Substitutions in a minibinder against a porin opacity type domain-containing protein

The starting design was a 65-residue minibinder that laid a helix and neighbouring strands against the largely hydrophobic strands of its target, a porin opacity type domain-containing protein from an Actinomycetota bacterium. None of these binders was made or assayed, and all structures and binding effects are predictions.

Target sequence: MRCGGGRGIGLSLAALLAVAPGPIRAQDVGLGFGGATMYGGAVVPEASKVGVAFGARVAFARIIRPDLHLGMAVDWWTAERDARALDVRDIVSGLDLWKDFRLTDLLRPFVGVAVGLHSVDASREEVGDGQDPRSEAISGFRVGAGGFAGTALRATSTGAIWLVLEYRYSLASRVSNHEIRGGLRILAPGG

Starting design: DDDDDDDDEEIREEDLRIFKAGMRALKALAPDLEIYKAGNTYILVFFNEDGDALVFTFTFDDDER

Folding the sequences together gives this model.
């Protein structure tokens, strides 16, 4: 009996006390919708073949500065780990913080950092048995942090929809990875 | 038998190291971010242009919510 989650990593991201004390309400703080992005792409985790990745990011409306944005993200990737013949899946939930640069009306490069919780699940492909000791050594919850950079290109004349290309590096025990992803970003009016 | 505890401890030590690096990176990008520690709980406070706060918490090893 090997506990894939038996260590007491009680990591919780309390989803927020979005309301500051005093005269401010969440809607006044700009917790409203600033935009959403959906991604697809390729991932190269440590010790793994190229896999596939998907993700979504929801930006809060202008909570910090016009060029500095905060959002929440969920990412999902899967890949085959060569050294162990395992299928590894990682579901990541976290905070993204990024700065964009308005070079032109059509081009907004950005750089950012992320901190998140990884839920890693590994299993043997041929058996599908989650009791493989190697899968249990990799599976589990852990903390990750990373950086990302990319650019957004305006896809509509109104600026409501942007095409996004992003490179991302995530550092997390046993599942560090590189990711290249593309997607569509929808901005709320005024965003 | 002797190696099992070493793996778990190594992952825990890496997690904390990675989390601290993430906190430093967040602070570098958002200098007005305030980070407080109370026991095993880290409290992040982000401020908007008006000085209002949005608060996030992370707790390690003691499952308090």
């Amino acid at each position: 009996m090997r506990c894939g989650g038996g260590r007491g990593i009680g990591l919780s991201l309390a989803a927020l006390l979005a309301v500051a004390p005093g005269p401010i309400r969440a809607q006044d703080v700009g917790l409203g919708f600033g935009g959403a992005t959906m991604y697809g792409g390729a991932v190269v985790p440590e010790a793994s073949k190229v896999g596939v990745a998907f993700g979504a990011r929801v930006a809060f409306a202008r909570i910090i500065r016009p060029d500095l944005h905060l959002g929440m993200a969920v990412d999902w990737w899967t890949a085959e780990r060569d050294a162990r013949a395992l299928d590894v899946r990682d579901i990541v939930s976290g905070l993204d913080l990024w700065k964009d640069f308005r070079l032109t009306d059509l081009l907004r490069p950005f750089v950012g950092v992320a901190v998140g919780l990884h839920s890693v699940d590994a299993s043997r492909e041929e058996v599908g048995d989650g009791q493989d000791p190697r899968s249990e050594a990799i599976s589990g919850f852990r903390v990750g942090a990373g950086g990302f950079a990319g650019t957004a290109l305006r896809a509509t004349s109104t600026g409501a929809i942007w095409l996004v290309l992003e490179y991302r590096y995530s550092l997390a025990s046993r599942v560090s990875n590189h990711e290249i992803r593309g997607g569509l970003r929808i901005l709320a009016p005024g965003g | 038998d002797d190696d099992d505890d070493d793996d778990d401890e190594e992952i825990r030590e890496e997690d904390l190291r990675i989390f601290k690096a993430g906190m430093r990176a967040l602070k570098a990008l958002a200098p007005d971010l305030e980070i407080y520690k109370a026991g095993n709980t880290y409290i992040l406070v982000f401020f908007n242009e008006d000085g209002d706060a949005l608060v996030f918490t992370f707790t390690f090893d003691d499952d308090e919510r």

The binder's helix rested F19, M23, A25, L26 and L29 on a patch around target L97, V113 and V115. From the binder's strands, F46, L54, F56, F58 and F60 covered further nonpolar surface, and T57 paired its backbone with target A14. Each mutant was compared with the baseline, meaning the best design up to that point.

G22A, in the binder's helix, left the modelled interface about as good as before. Alanine packed against target V115, which glycine had only grazed, but binder L26 lost its contact with that valine and T57 lost its backbone bond to target A14. These changes may have cancelled out.

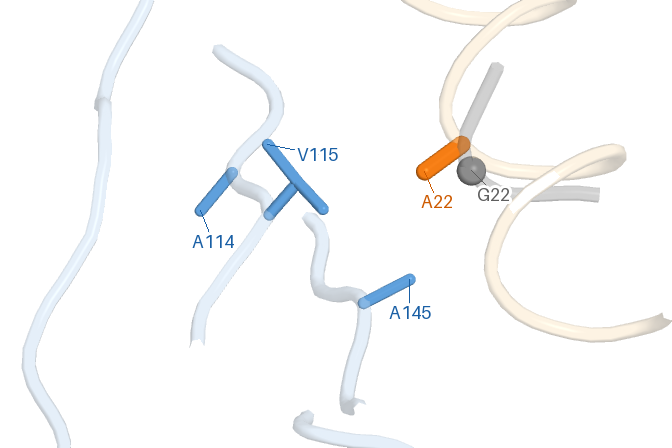
G22A beside target A114, V115 and A145, with the old side chain in gray, the new one in orange and target residues in blue. In every panel, a dashed line is a polar contact in that particular model; the text follows the consensus of the predictions, so the two can differ.

D52E, in the third strand, made no real difference to the modelled interaction. Aspartate had brushed target A20 and V29, and the longer glutamate merely brushed A18 instead.

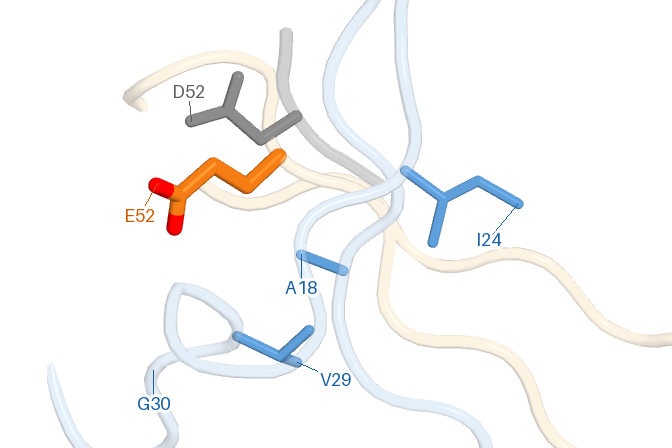
D52E with target A18, I24, V29 and G30.

With F60R, the modelled interface deteriorated. The binder's phenylalanine had lain against target L11 and V143, whereas arginine found no lasting partner, and binder F19 and L54 also lost contacts. A charged side chain probably suited this nonpolar patch poorly, and new contacts at target I64 and R65 did not make up for it.

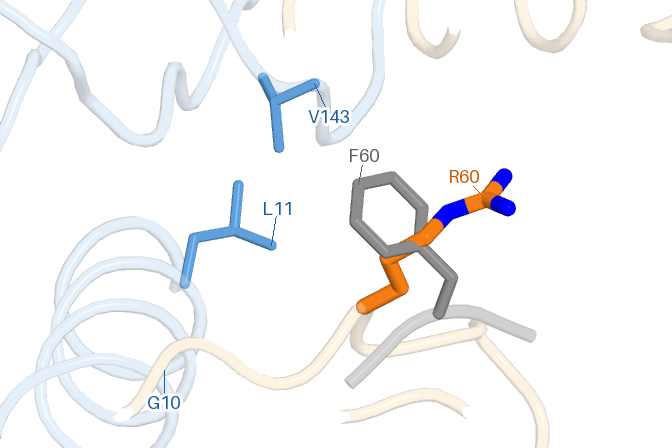
Binder F60R with target G10, L11 and V143.

The E64H mutant was, by the model, about as likely to bind as the baseline. This loop position near the binder's end had no stable contact as glutamate and only skimmed target R7 as histidine.

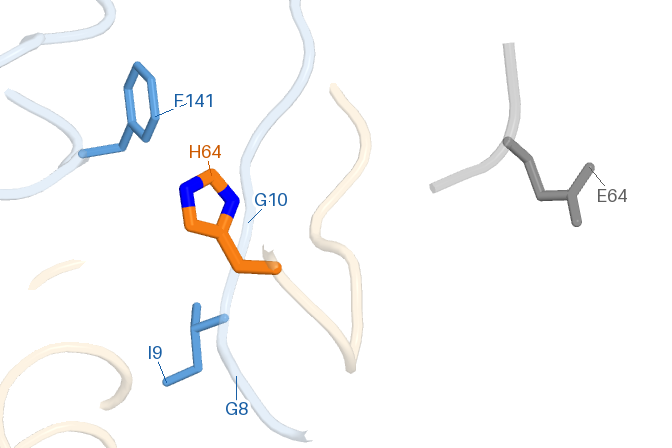
E64H with target G8, I9, G10 and F141, the old binder overlaid on the new pose.

After F47Y, in the second strand, the modelled interaction was essentially unchanged. Both rings sat at the fringe of target I63 and I64, so the hydroxyl apparently added little, although binder F46 gained packing on I64.

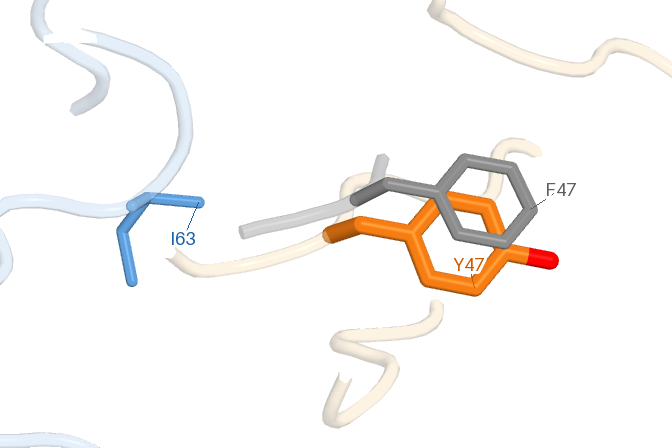
F47Y beside target I63.

D52T also left the modelled interface on a par with the baseline. Threonine gave up aspartate's faint contacts, while binder L54 and F60 lost target L31 and L11, respectively. Together with D52E, this suggested that position 52 mattered little.

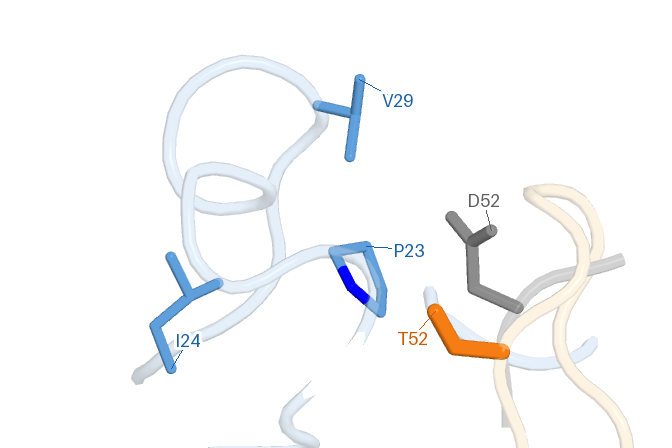
D52T with target P23, I24 and V29.

T59S produced no clear change in predicted binding. Threonine had lightly touched target G10, L11 and S12, and serine formed a backbone-to-backbone hydrogen bond with S12. The extra strand pairing brought no evident benefit.

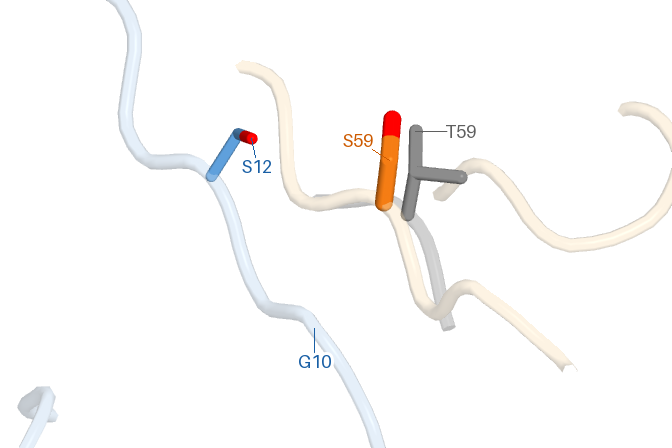
T59S with target G10 and S12.

With N48V and L54F together, the modelled interaction held level. Valine packed on target I63 as asparagine had. Phenylalanine kept target F60 and I63 but exchanged L17 and L31 for L70, and binder E49 gained a backbone bond to target I63. One set of hydrophobic contacts seemed to have replaced a comparable one.

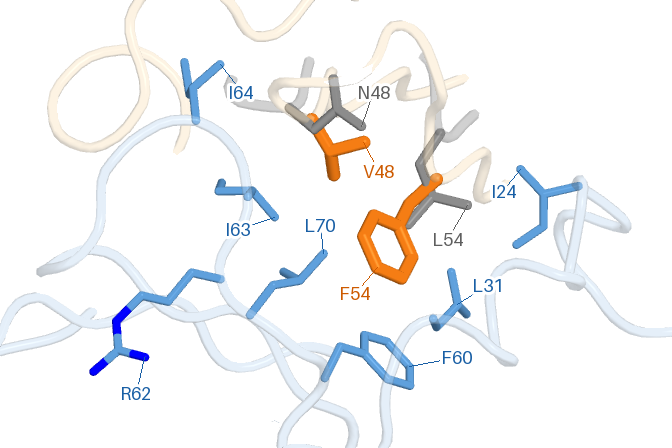
L54F and N48V among target I24, L31, F60, R62, I63, I64 and L70.

R65Q, at the binder's C terminus, had no appreciable effect on the modelled interface. Neither side chain engaged the target consistently.

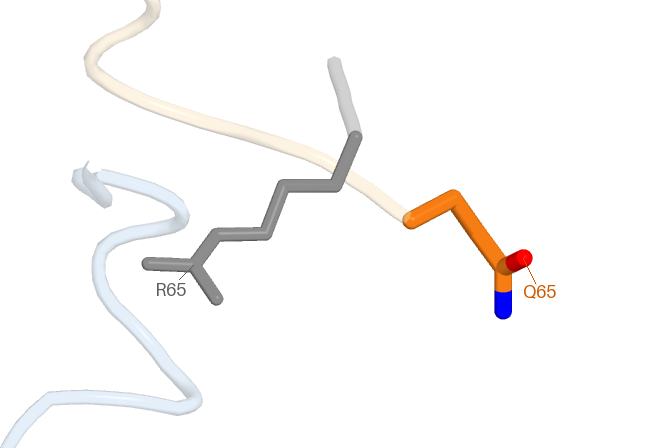
Binder R65Q, the old binder overlaid on the new pose, with no target residue near enough to draw.

The mutant combining F46Q and E64D was far less likely to bind, by the model. It could not be placed reliably on the target, so its contacts were unknown. Binder F46 had packed on target L70 and L97, while E64 had no regular partner. Replacing a ring on those leucines with a polar amide was a plausible cause, but neither substitution was tried alone.

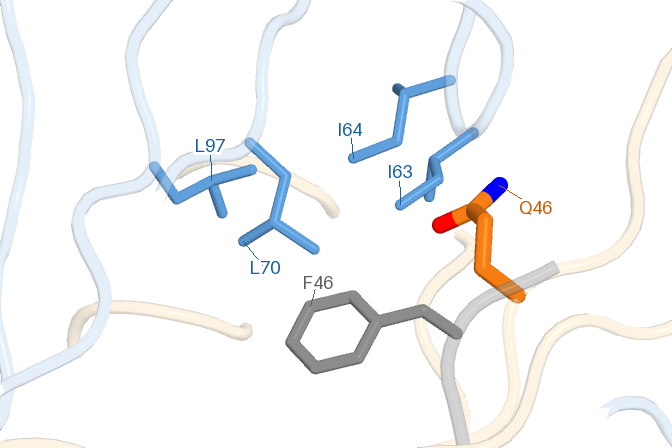
F46Q with target I63, I64, L70 and L97.

A30D, in the loop after the helix, improved the modelled interface. Alanine had scarcely reached target L68 and L97, whereas aspartate packed on L68 and formed a salt bridge with target R65. Pairing charges beside the hydrophobic patch probably explained the gain, despite binder F60 losing target L11. This mutant replaced the starting design as the baseline.

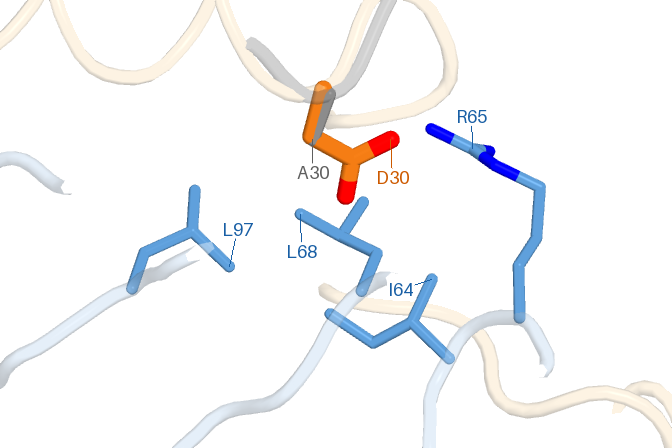
A30D with target I64, R65, L68 and L97.

When L26W and F56D were added, the modelled interaction got much weaker. Tryptophan kept leucine's partners, reached target L95 and hydrogen-bonded to the backbone of target V113, but binder L29 lost target L68 and W98. Binder F56 had covered target L13, A15, F60, L70 and L95, of which aspartate retained only L13. A carboxylate among nonpolar residues was probably costly, and the bulky tryptophan may have displaced L29, but the two effects could not be separated.

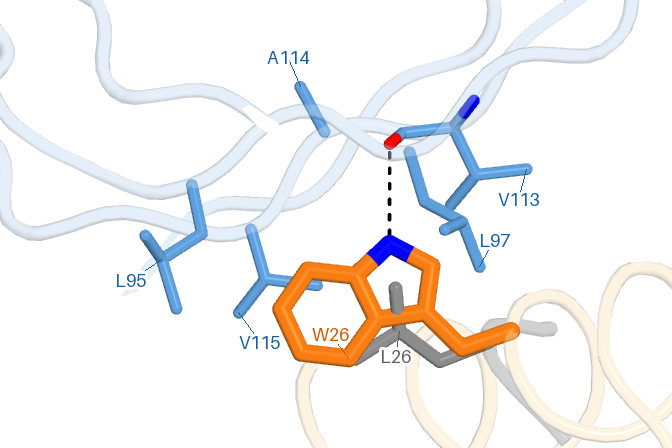
L26W with target L95, L97, V113, A114 and V115.

E13R left the binder about as likely to bind, by the model. Neither charge at this helix position made lasting contact with the target. Shifts elsewhere, including a hydrogen bond from binder D15 to the backbone of target V143, gave no net advantage.

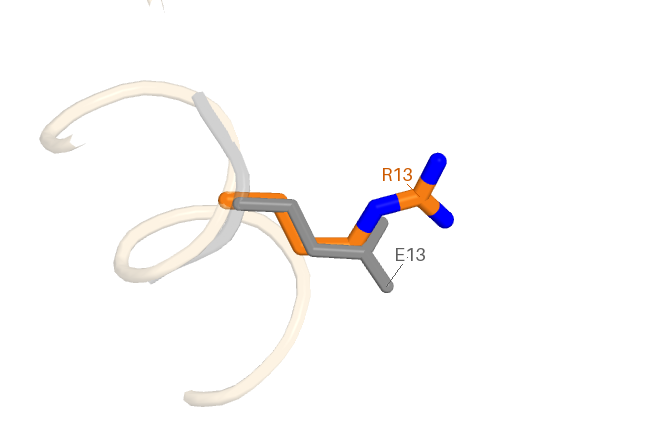
E13R, with no target residue near enough to draw.

Pairing E14D with F56W made the modelled interaction neither clearly stronger nor weaker. The shorter acid preserved the hydrogen bond to target S173. Tryptophan kept target L13 and L95 and traded A15, F60 and L70 for M72, while binder D7 gained a salt bridge with target R174. Position 56 appeared to tolerate another aromatic residue, at least in this combination.

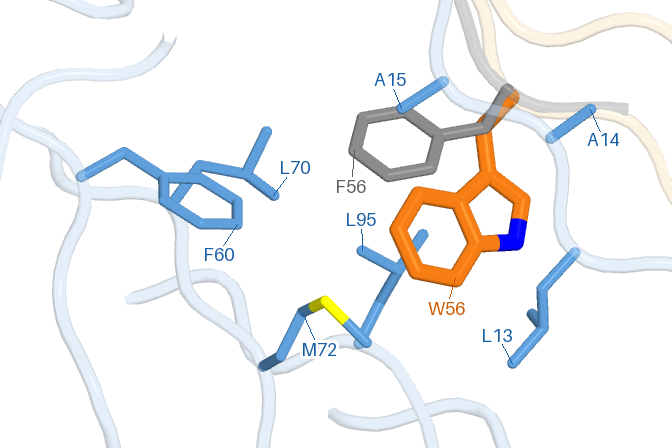
F56W with target L13, A14, A15, F60, L70, M72 and L95.

With L26Y and L54Y on the A30D baseline, the modelled interaction got stronger, and both were kept. Y26 preserved leucine's packing on target L97, V113 and V115 and added hydrogen bonds to the backbone of target L95 and V115. Y54 stayed on target L17 and L31 and exchanged F60 for I63. Elsewhere, binder D15 bonded to the backbone of target V143, and binder F58 and F60 gained packing. Tyrosine may have suited position 26 by covering nonpolar side chains while offering a hydroxyl to the backbone, though neither substitution could be credited alone.

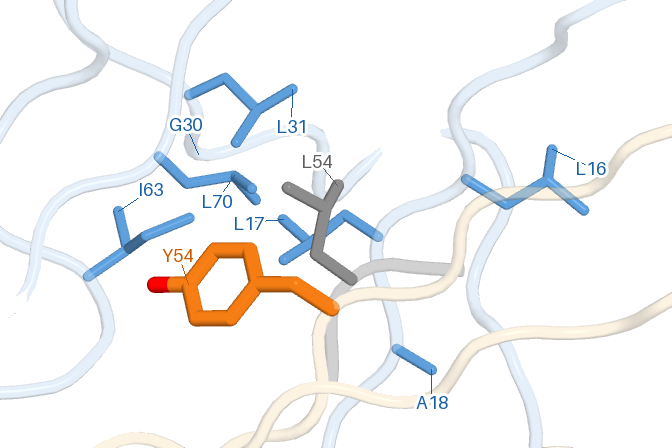
L54Y with target L16, L17, A18, G30, L31, I63 and L70.

The best design overall carried L26Y, A30D and L54Y. Its interface was modelled with confidence and improved on that of the starting design.

Final design: DDDDDDDDEEIREEDLRIFKAGMRAYKALDPDLEIYKAGNTYILVFFNEDGDAYVFTFTFDDDER

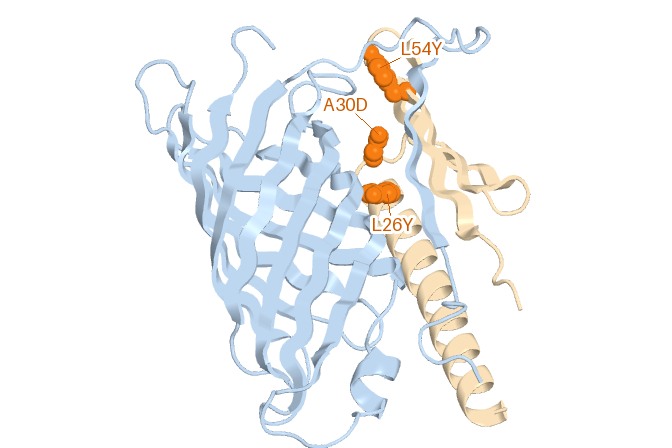
The final complex, with the target in pale blue, the binder in pale orange and the side chains changed by L26Y, A30D and L54Y as orange spheres.

The predictions favored a broad hydrophobic face with polar partners at its edges. Binder I18, F19, Y26 and L29 in the helix, and F46, Y54, F56, F58 and F60 in the strands, supplied large nonpolar or aromatic side chains, with tyrosines at 26 and 54 favored as a pair. The third strand paired its backbone with the target between G10 and A18. At the edges, an acid at binder position 30 suited target R65, and either acid at 14 reached target S173. The changes tried at binder positions 13, 22, 47, 52, 59, 64 and 65 offered no gain. The predictions disfavored replacing the binder's interface rings with charged or strongly polar side chains, directly at position 60 and, less certainly, through double mutants at 46 and 56.